Scientist: The target is a FeoA family protein from Sediminispirochaeta, possibly a single domain of it, and the binder is a nanobody, numbered sequentially along its chain.

The target sequence: MKKTLSQYRQGDIVTITRLNGSGRLKNRLMELGFRRGETISIIRYAPLKDPVEILVAGCNVSLRVEEADMIEVEPAKDQYIHAAEGECAGSL

The starting nanobody: QVQLVESGGGLVQAGGSLRLSCAASGFTGRILLDGWYRQAPGKEREFVAAIIVSGGSTYYADSVKGRFTISRDNAKNTVYLQMNSLKPEDTAVYYCAVIARPYEPGGRSPLYWGQGTQVTVSS

Co-folded model of the target and the binder:
Amino acid sequence: MKKTLSQYRQGDIVTITRLNGSGRLKNRLMELGFRRGETISIIRYAPLKDPVEILVAGCNVSLRVEEADMIEVEPAKDQYIHAAEGECAGSL
Amino acid sequence: QVQLVESGGGLVQAGGSLRLSCAASGFTGRILLDGWYRQAPGKEREFVAAIIVSGGSTYYADSVKGRFTISRDNAKNTVYLQMNSLKPEDTAVYYCAVIARPYEPGGRSPLYWGQGTQVTVSS
């Protein structure tokens, strides 16, 4: 089963793999700069575990669990290789 | 080129204090979030604390709340972790994490990790 944003915990950092949904939700996400490959940091859940507060593209956003379920994610890739290699494997 | 340099780790007795620093350089954009994570032998890396640069809001894992304080010097691009009332359970390699957004249009907000600094709390 593919994982969505609502299945992660405080402090997790994830990368968007797919944006599902349509209409208002998708438009709202697009206005906030969501796209495949963007990083989401999970800040906290409200006391009733709904909504979830996240950081994405510099914006602090609150999502209902239902909304978070539309965002497919994977664990964020480590980027310290990026800092050392420039255009990856060939640069030093 | 991006560099994150942690310092301030070491050996300390239980009940003691340490202050970790992470100096960020080489970023061609703005830092959005600084965080501290730790990894003890045989365990997964776990969240410790984070600060959102815009607005300065801070967040902590339950296990360190009230004992650790994250702060940031925006002029130096340096994040700190003040660790008080240290316990043997705090023994781990502590990693600085940064999420930054490049000025380049269409860029993603990559996650960067430091090399880590060892903290050892003896009983």

What is the site like?

Colleague: All structures and outcomes here are computed, not measured. The target's strands present hydrophobic Ile13, Ile43 and Leu55 and polar Glu38 and Thr39, with loops around Arg35, Gly58 and Gln79. The nanobody meets them with all three CDRs and framework residues including Tyr37 and Phe47. Each variant builds on the incumbent, the best design so far.

Scientist: Is the L32N, P110E variant predicted to bind more strongly?

Colleague: No, it appears comparable, so the incumbent stays. In CDR1, Asn32 keeps leucine's contact with the target's Gly58 but loses Ala57. In CDR3, Glu110 rests against the target's Gln79, which proline only grazes. Both positions seem to tolerate polar side chains.

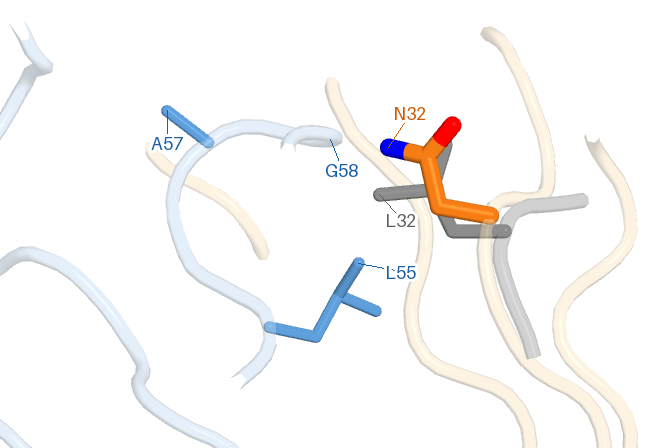
L32N beside the target's Leu55, Ala57 and Gly58, with the old side chain gray, the new one orange and target residues blue. These views use one predicted model apiece and draw its polar contacts as dashes; some don't hold up in repeat predictions, and the text doesn't count them.

Scientist: Say what I52F with I99L does to the interaction.

Colleague: It is predicted to loosen it greatly, leaving no reliable pose. In the incumbent, CDR2's Ile52 lies against the target's Ile43, and CDR3's Ile99 against its Ile13. Both replacements remain hydrophobic, so shape may be the problem, at either position.

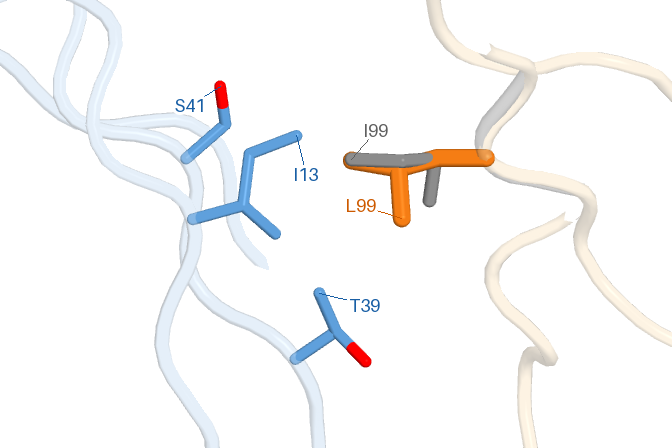
I99L, laid onto the incumbent's pose, near the target's Ile13, Thr39 and Ser41.

Scientist: Where does the L33A, G106E variant stand relative to the incumbent?

Colleague: Far behind in predicted binding, with no dependable placement. CDR1's Leu33 normally covers the target's Leu55, which alanine may be too short to reach. CDR3's Gly106 hydrogen-bonds through its backbone to the target's Arg35, and glutamate could alter that turn.

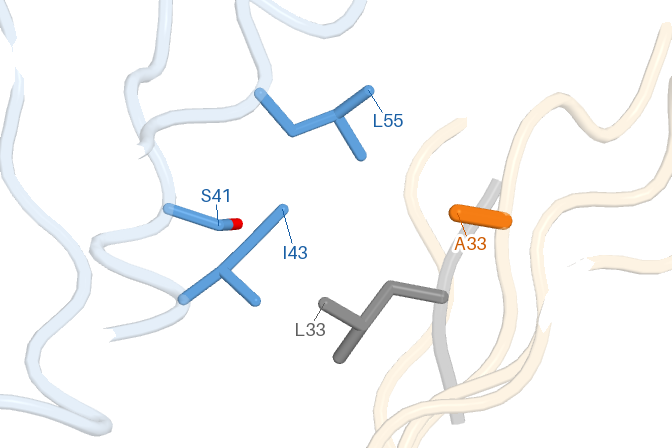
L33A near the target's Ser41, Ile43 and Leu55.

Scientist: Does G107Y with L111T strengthen predicted binding?

Colleague: No, it appears much weaker, and the pose is unresolved. Both lie in CDR3. Gly107 only skims the target's Arg35, while Leu111 contacts its Ile13 and shares a backbone hydrogen bond with its Gln79. Threonine offers less hydrophobic surface, and tyrosine could strain the loop.

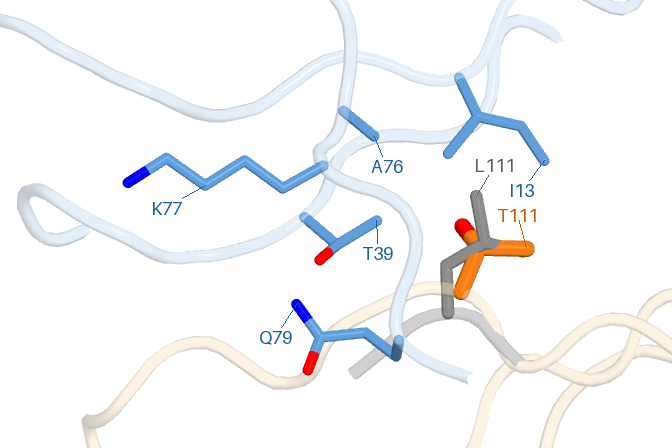
L111T, laid onto the incumbent's pose, near the target's Ile13, Thr39, Ala76 and Gln79.

Scientist: What do P110I and L111E do to the interaction?

Colleague: They loosen it sharply in the prediction, and no trustworthy complex emerges. Pro110 has little target contact to lose. Glu111 would put a charge where leucine meets the target's hydrophobic Ile13, making it the likelier culprit.

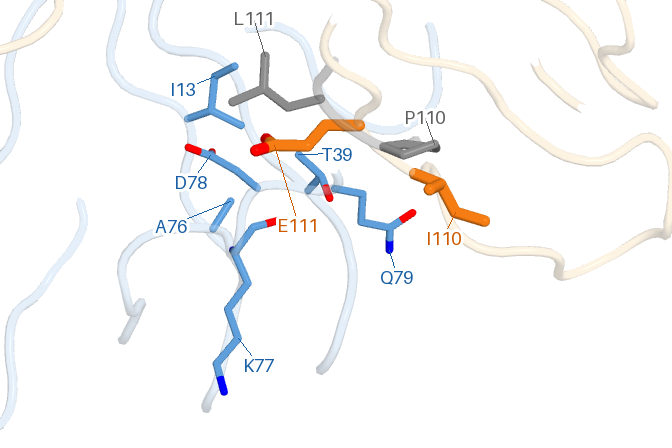
L111E and P110I near the target's Ile13, Thr39, Asp78 and Gln79.

Scientist: How does the L33V, R101N variant compare?

Colleague: It is predicted to fall far behind, without a settled pose. Valine shortens the side chain facing the target's Leu55. CDR3's Arg101 forms a salt bridge with the target's Glu38 and touches its Ala57, and short, neutral asparagine cannot supply that charge pairing. Either change could be responsible.

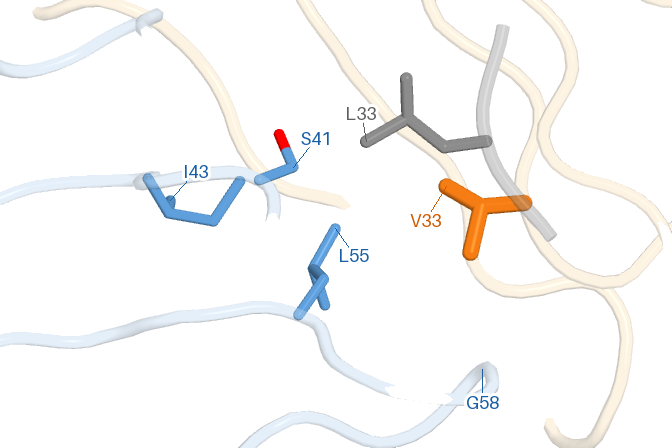
L33V near the target's Ser41, Ile43, Leu55 and Gly58.

Scientist: Is the I99N, S109H variant expected to bind more strongly?

Colleague: No, far more weakly, and its position is uncertain. Asn99 brings a polar group toward the target's Ile13. CDR3's Ser109 hydrogen-bonds to the target's Glu38 and Thr39 through its backbone, and to Glu38 through its hydroxyl. Histidine may be too bulky for that close approach.

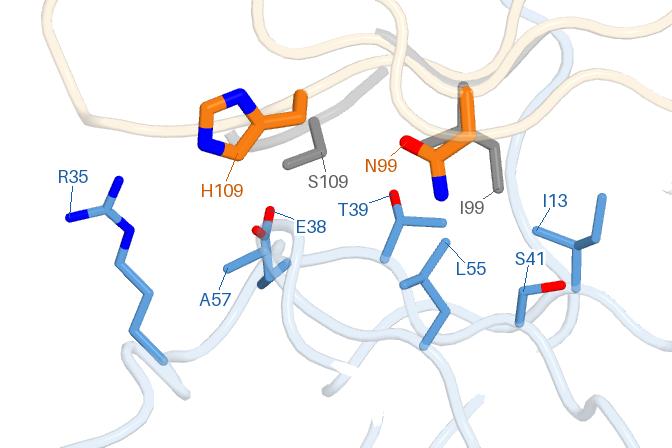
S109H and I99N, laid onto the incumbent's pose, near the target's Ile13, Glu38 and Thr39.

Scientist: Say what I99F with R101S does.

Colleague: It greatly loosens the modelled interaction, and no convincing arrangement remains. Phenylalanine may crowd the spot where Ile99 meets the target's Ile13, while serine cannot maintain Arg101's salt bridge to the target's Glu38.

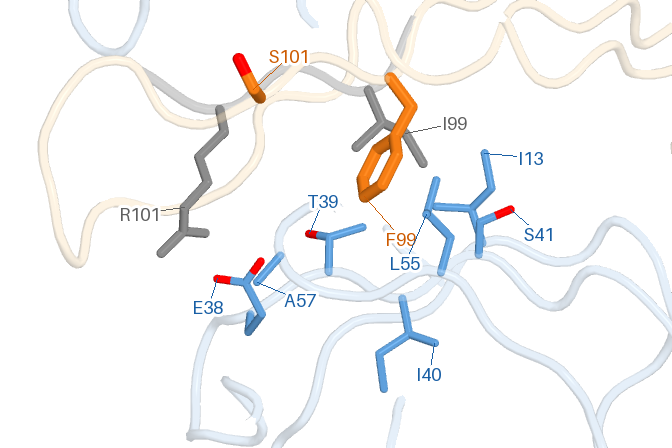
I99F and R101S near the target's Ile13, Glu38, Leu55 and Ala57.

Scientist: Where do I52F and R108P leave the nanobody?

Colleague: Far behind in predicted binding, with no reliable pose. Phe52 again puts a ring toward the target's Ile43. CDR3's Arg108 lies along the target's Gly37, and proline would shorten that contact and constrain the backbone beside the nanobody's hydrogen-bonding Ser109.

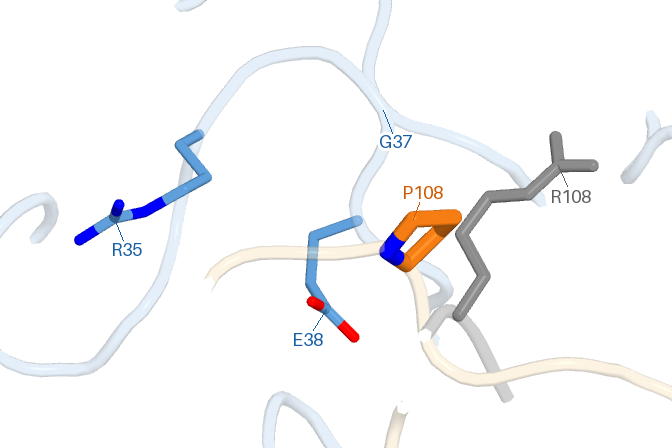
R108P near the target's Arg35, Gly37 and Glu38.

Scientist: Does the I99F, S109A variant bind more strongly in the prediction?

Colleague: No, much more weakly, and it cannot be placed with confidence. Ala109 lacks the hydroxyl that bonds to the target's Glu38. Phe99 has now fared poorly with different partners, hinting that a ring fits badly by the target's Ile13.

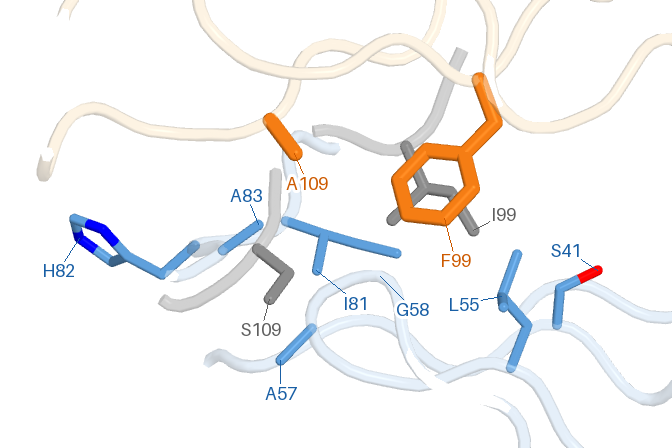
I99F and S109A with the target's Ser41, Leu55, Ala57 and His82.

Scientist: What do L32V and I99V do to the interaction?

Colleague: Nothing notable; it is predicted to hold, and the incumbent stays. Val32 retains the target's Gly58 but loses Ala57, and Val99 only brushes its Ile13, Thr39 and Ser41. Valine, like isoleucine, branches at the beta carbon, so that shape may matter more at 99 than extensive contact.

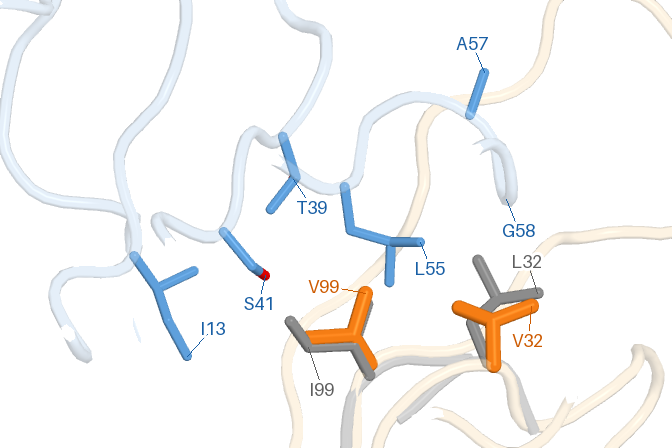
I99V and L32V near the target's Ile13, Thr39, Ala57 and Gly58.

Scientist: Where does the G106E, P110Q variant stand?

Colleague: Far ahead in predicted binding, and it becomes the incumbent. Gln110 leans against the target's Gln79, which proline hardly reaches. Glu106 loses glycine's backbone bond and only grazes the target's Arg35, and the nanobody's Tyr59 leaves the target's Arg44. These contacts don't explain so large a gain, and neither substitution can be credited alone. Since Glu106 is acceptable here, L33A looks the likelier cause of their earlier joint setback.

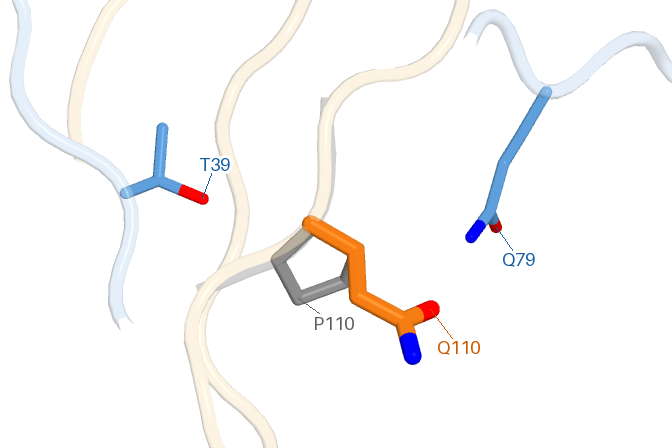
P110Q near the target's Thr39 and Gln79.

Scientist: Is the Y59R, L111Y variant predicted to bind more strongly?

Colleague: No, it appears far weaker. In CDR2, Arg59 keeps the target's Ile43, loses Gln10 and gains a salt bridge with Glu53, but sits close to the target's positive Arg44. Tyr111 touches the target's Ile13 and Ala76 without the backbone bond to Gln79, and framework Trp113 loses the target's Asp78. Repulsion and lost contacts may outweigh the new salt bridge.

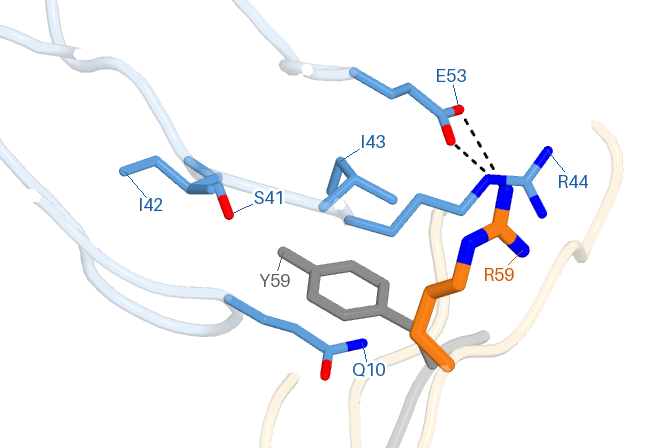
Y59R near the target's Gln10, Ile43, Arg44 and Glu53.

Scientist: Say what I52L with L111G does.

Colleague: It loosens the predicted interaction, though less drastically. Leu52 only skims the target's Ile43, and Gly111 gives up its Ile13 and the Gln79 backbone bond. The nanobody's Tyr60 also loses a hydrogen bond to the target's Gln10. Framework Trp113 now reaches the target's Ile13, and framework Arg45 pairs with its Asp78, perhaps compensating in part.

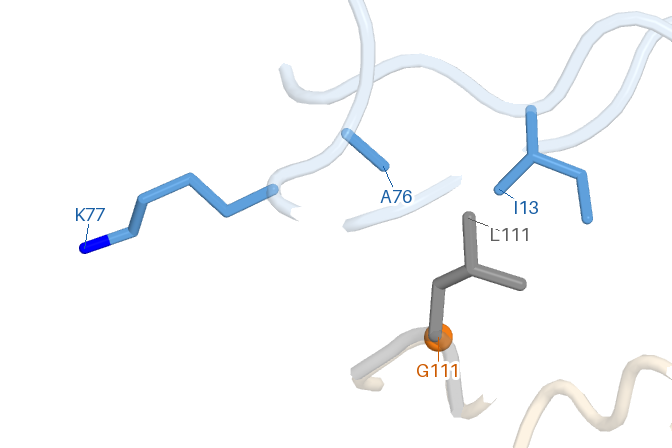
L111G near the target's Ile13, Ala76 and Lys77.

Scientist: How does the R101N, Q110D variant compare with the incumbent?

Colleague: It is predicted to trail far behind, with no dependable pose. The incumbent's Arg101 sits near the target's like-charged Arg35, so removing it might seem helpful, yet every variant replacing it has fared poorly. Asp110 also replaces the glutamine touching the target's Gln79 with a shorter, charged side chain, so the cause is unclear.

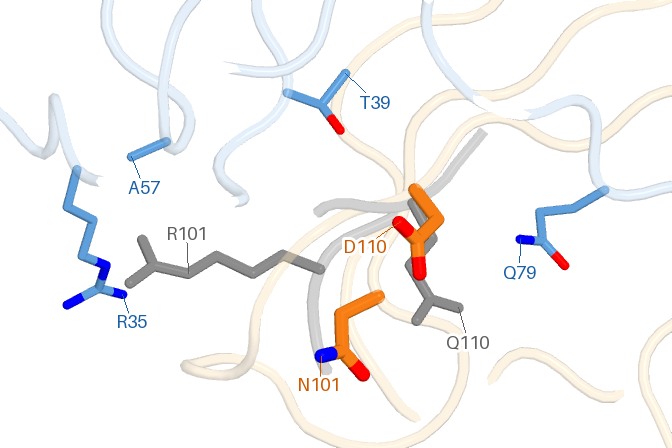
R101N and Q110D near the target's Arg35, Thr39, Ala57 and Gln79.

Scientist: Does I52W with L111F strengthen the modelled binding?

Colleague: No, it appears far weaker, and the pose is unresolved. Aromatic rings replace the aliphatic side chains facing the target's Ile43 and Ile13. Hydrophobicity alone seems insufficient, and fit probably matters too.

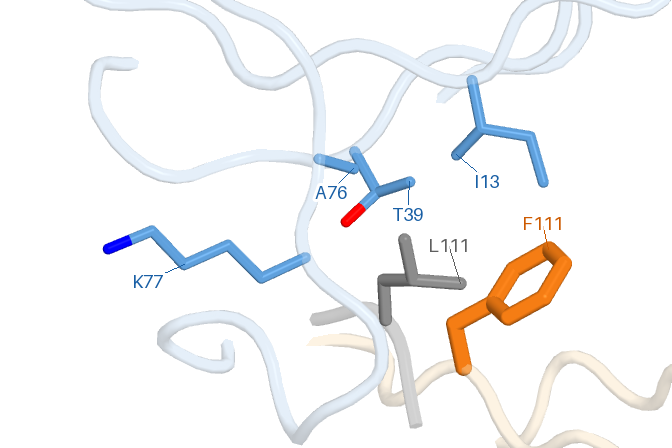
L111F near the target's Ile13, Thr39, Ala76 and Lys77.

Scientist: What do L32I and D34M do to the interaction?

Colleague: They are predicted to tighten it, and this variant becomes the incumbent. Ile32 keeps the target's Gly58 and adds its Leu55, extending the hydrophobic contact. CDR1 position 34 makes no lasting target contact as aspartate or methionine, so any effect there is probably indirect. The nanobody's Arg101 is no longer close to the target's Arg35, while its Ile99 loses the target's Thr39. Either substitution could contribute.

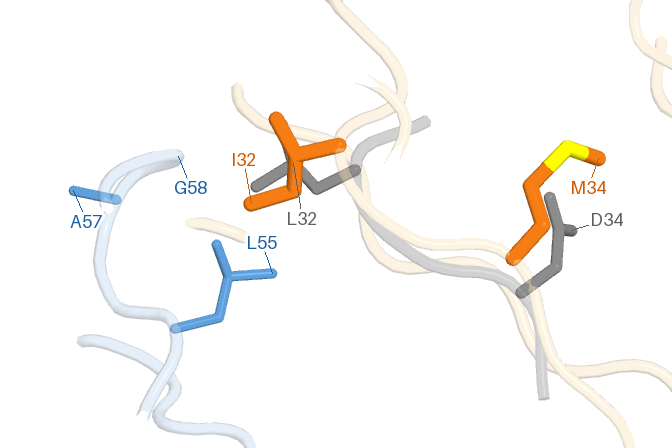
L32I and D34M near the target's Leu55, Ala57 and Gly58.

Scientist: Where does the I52N, S109A variant stand?

Colleague: Far behind in predicted binding. Asn52 trades hydrophobic contact with the target's Ile43 for a hydrogen bond to its Asn60. Ala109 keeps the backbone bonds to the target's Glu38 and Thr39 but loses the hydroxyl bond, and the nanobody's Arg101 is again close to the target's Arg35. The new polar contact apparently cannot offset these changes.

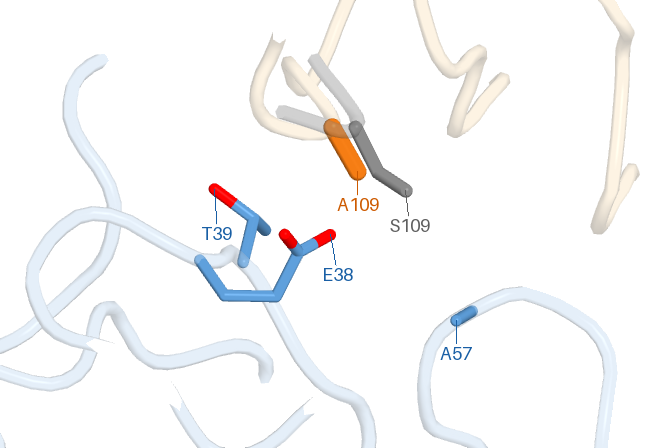
S109A near the target's Glu38, Thr39 and Ala57.

Scientist: Which design is best overall?

Colleague: The one carrying L32I, D34M, G106E and P110Q. It has a confidently modelled interface and is predicted to bind far better than the start.

Its sequence: QVQLVESGGGLVQAGGSLRLSCAASGFTGRIILMGWYRQAPGKEREFVAAIIVSGGSTYYADSVKGRFTISRDNAKNTVYLQMNSLKPEDTAVYYCAVIARPYEPEGRSQLYWGQGTQVTVSS

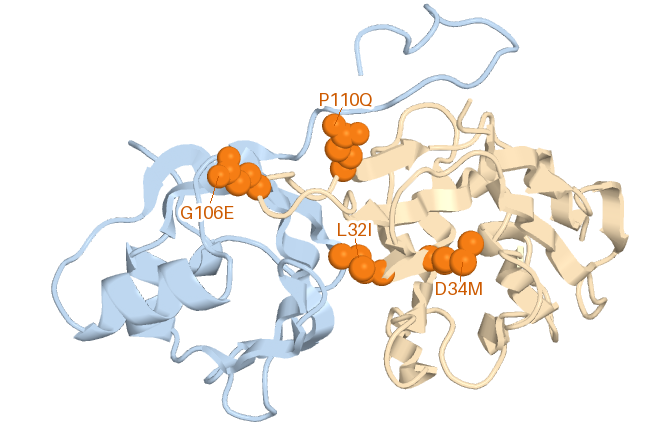
The whole final complex, with the target pale blue, the binder pale orange and side chains differing from the start as orange spheres.

Scientist: What does this target want from a binder?

Colleague: The predictions favor aliphatic side chains matched to its hydrophobic strand residues: nanobody Ile32 and Leu33 against Leu55, Ile52 against Ile43, and Leu111 with a beta-branched residue at 99 against Ile13. Aromatic Tyr37, Phe47 and Tyr59 cover the area around the target's Gln10 and Gly11.

At the polar edge, they favor the nanobody's Arg101 pairing with Glu38, its Ser109 bonding to Glu38 and Thr39, and its Arg108 lying along Arg35 to Glu38. Glu106 with Gln110 is favored too, for reasons the contacts leave open.

They disfavor rings or polar side chains at binder positions 52, 99 and 111, shortening Leu33, replacing Arg101 or Ser109, and placing positive charge beside the target's Arg44. Because the substitutions all come in pairs, each single-position preference remains an inference.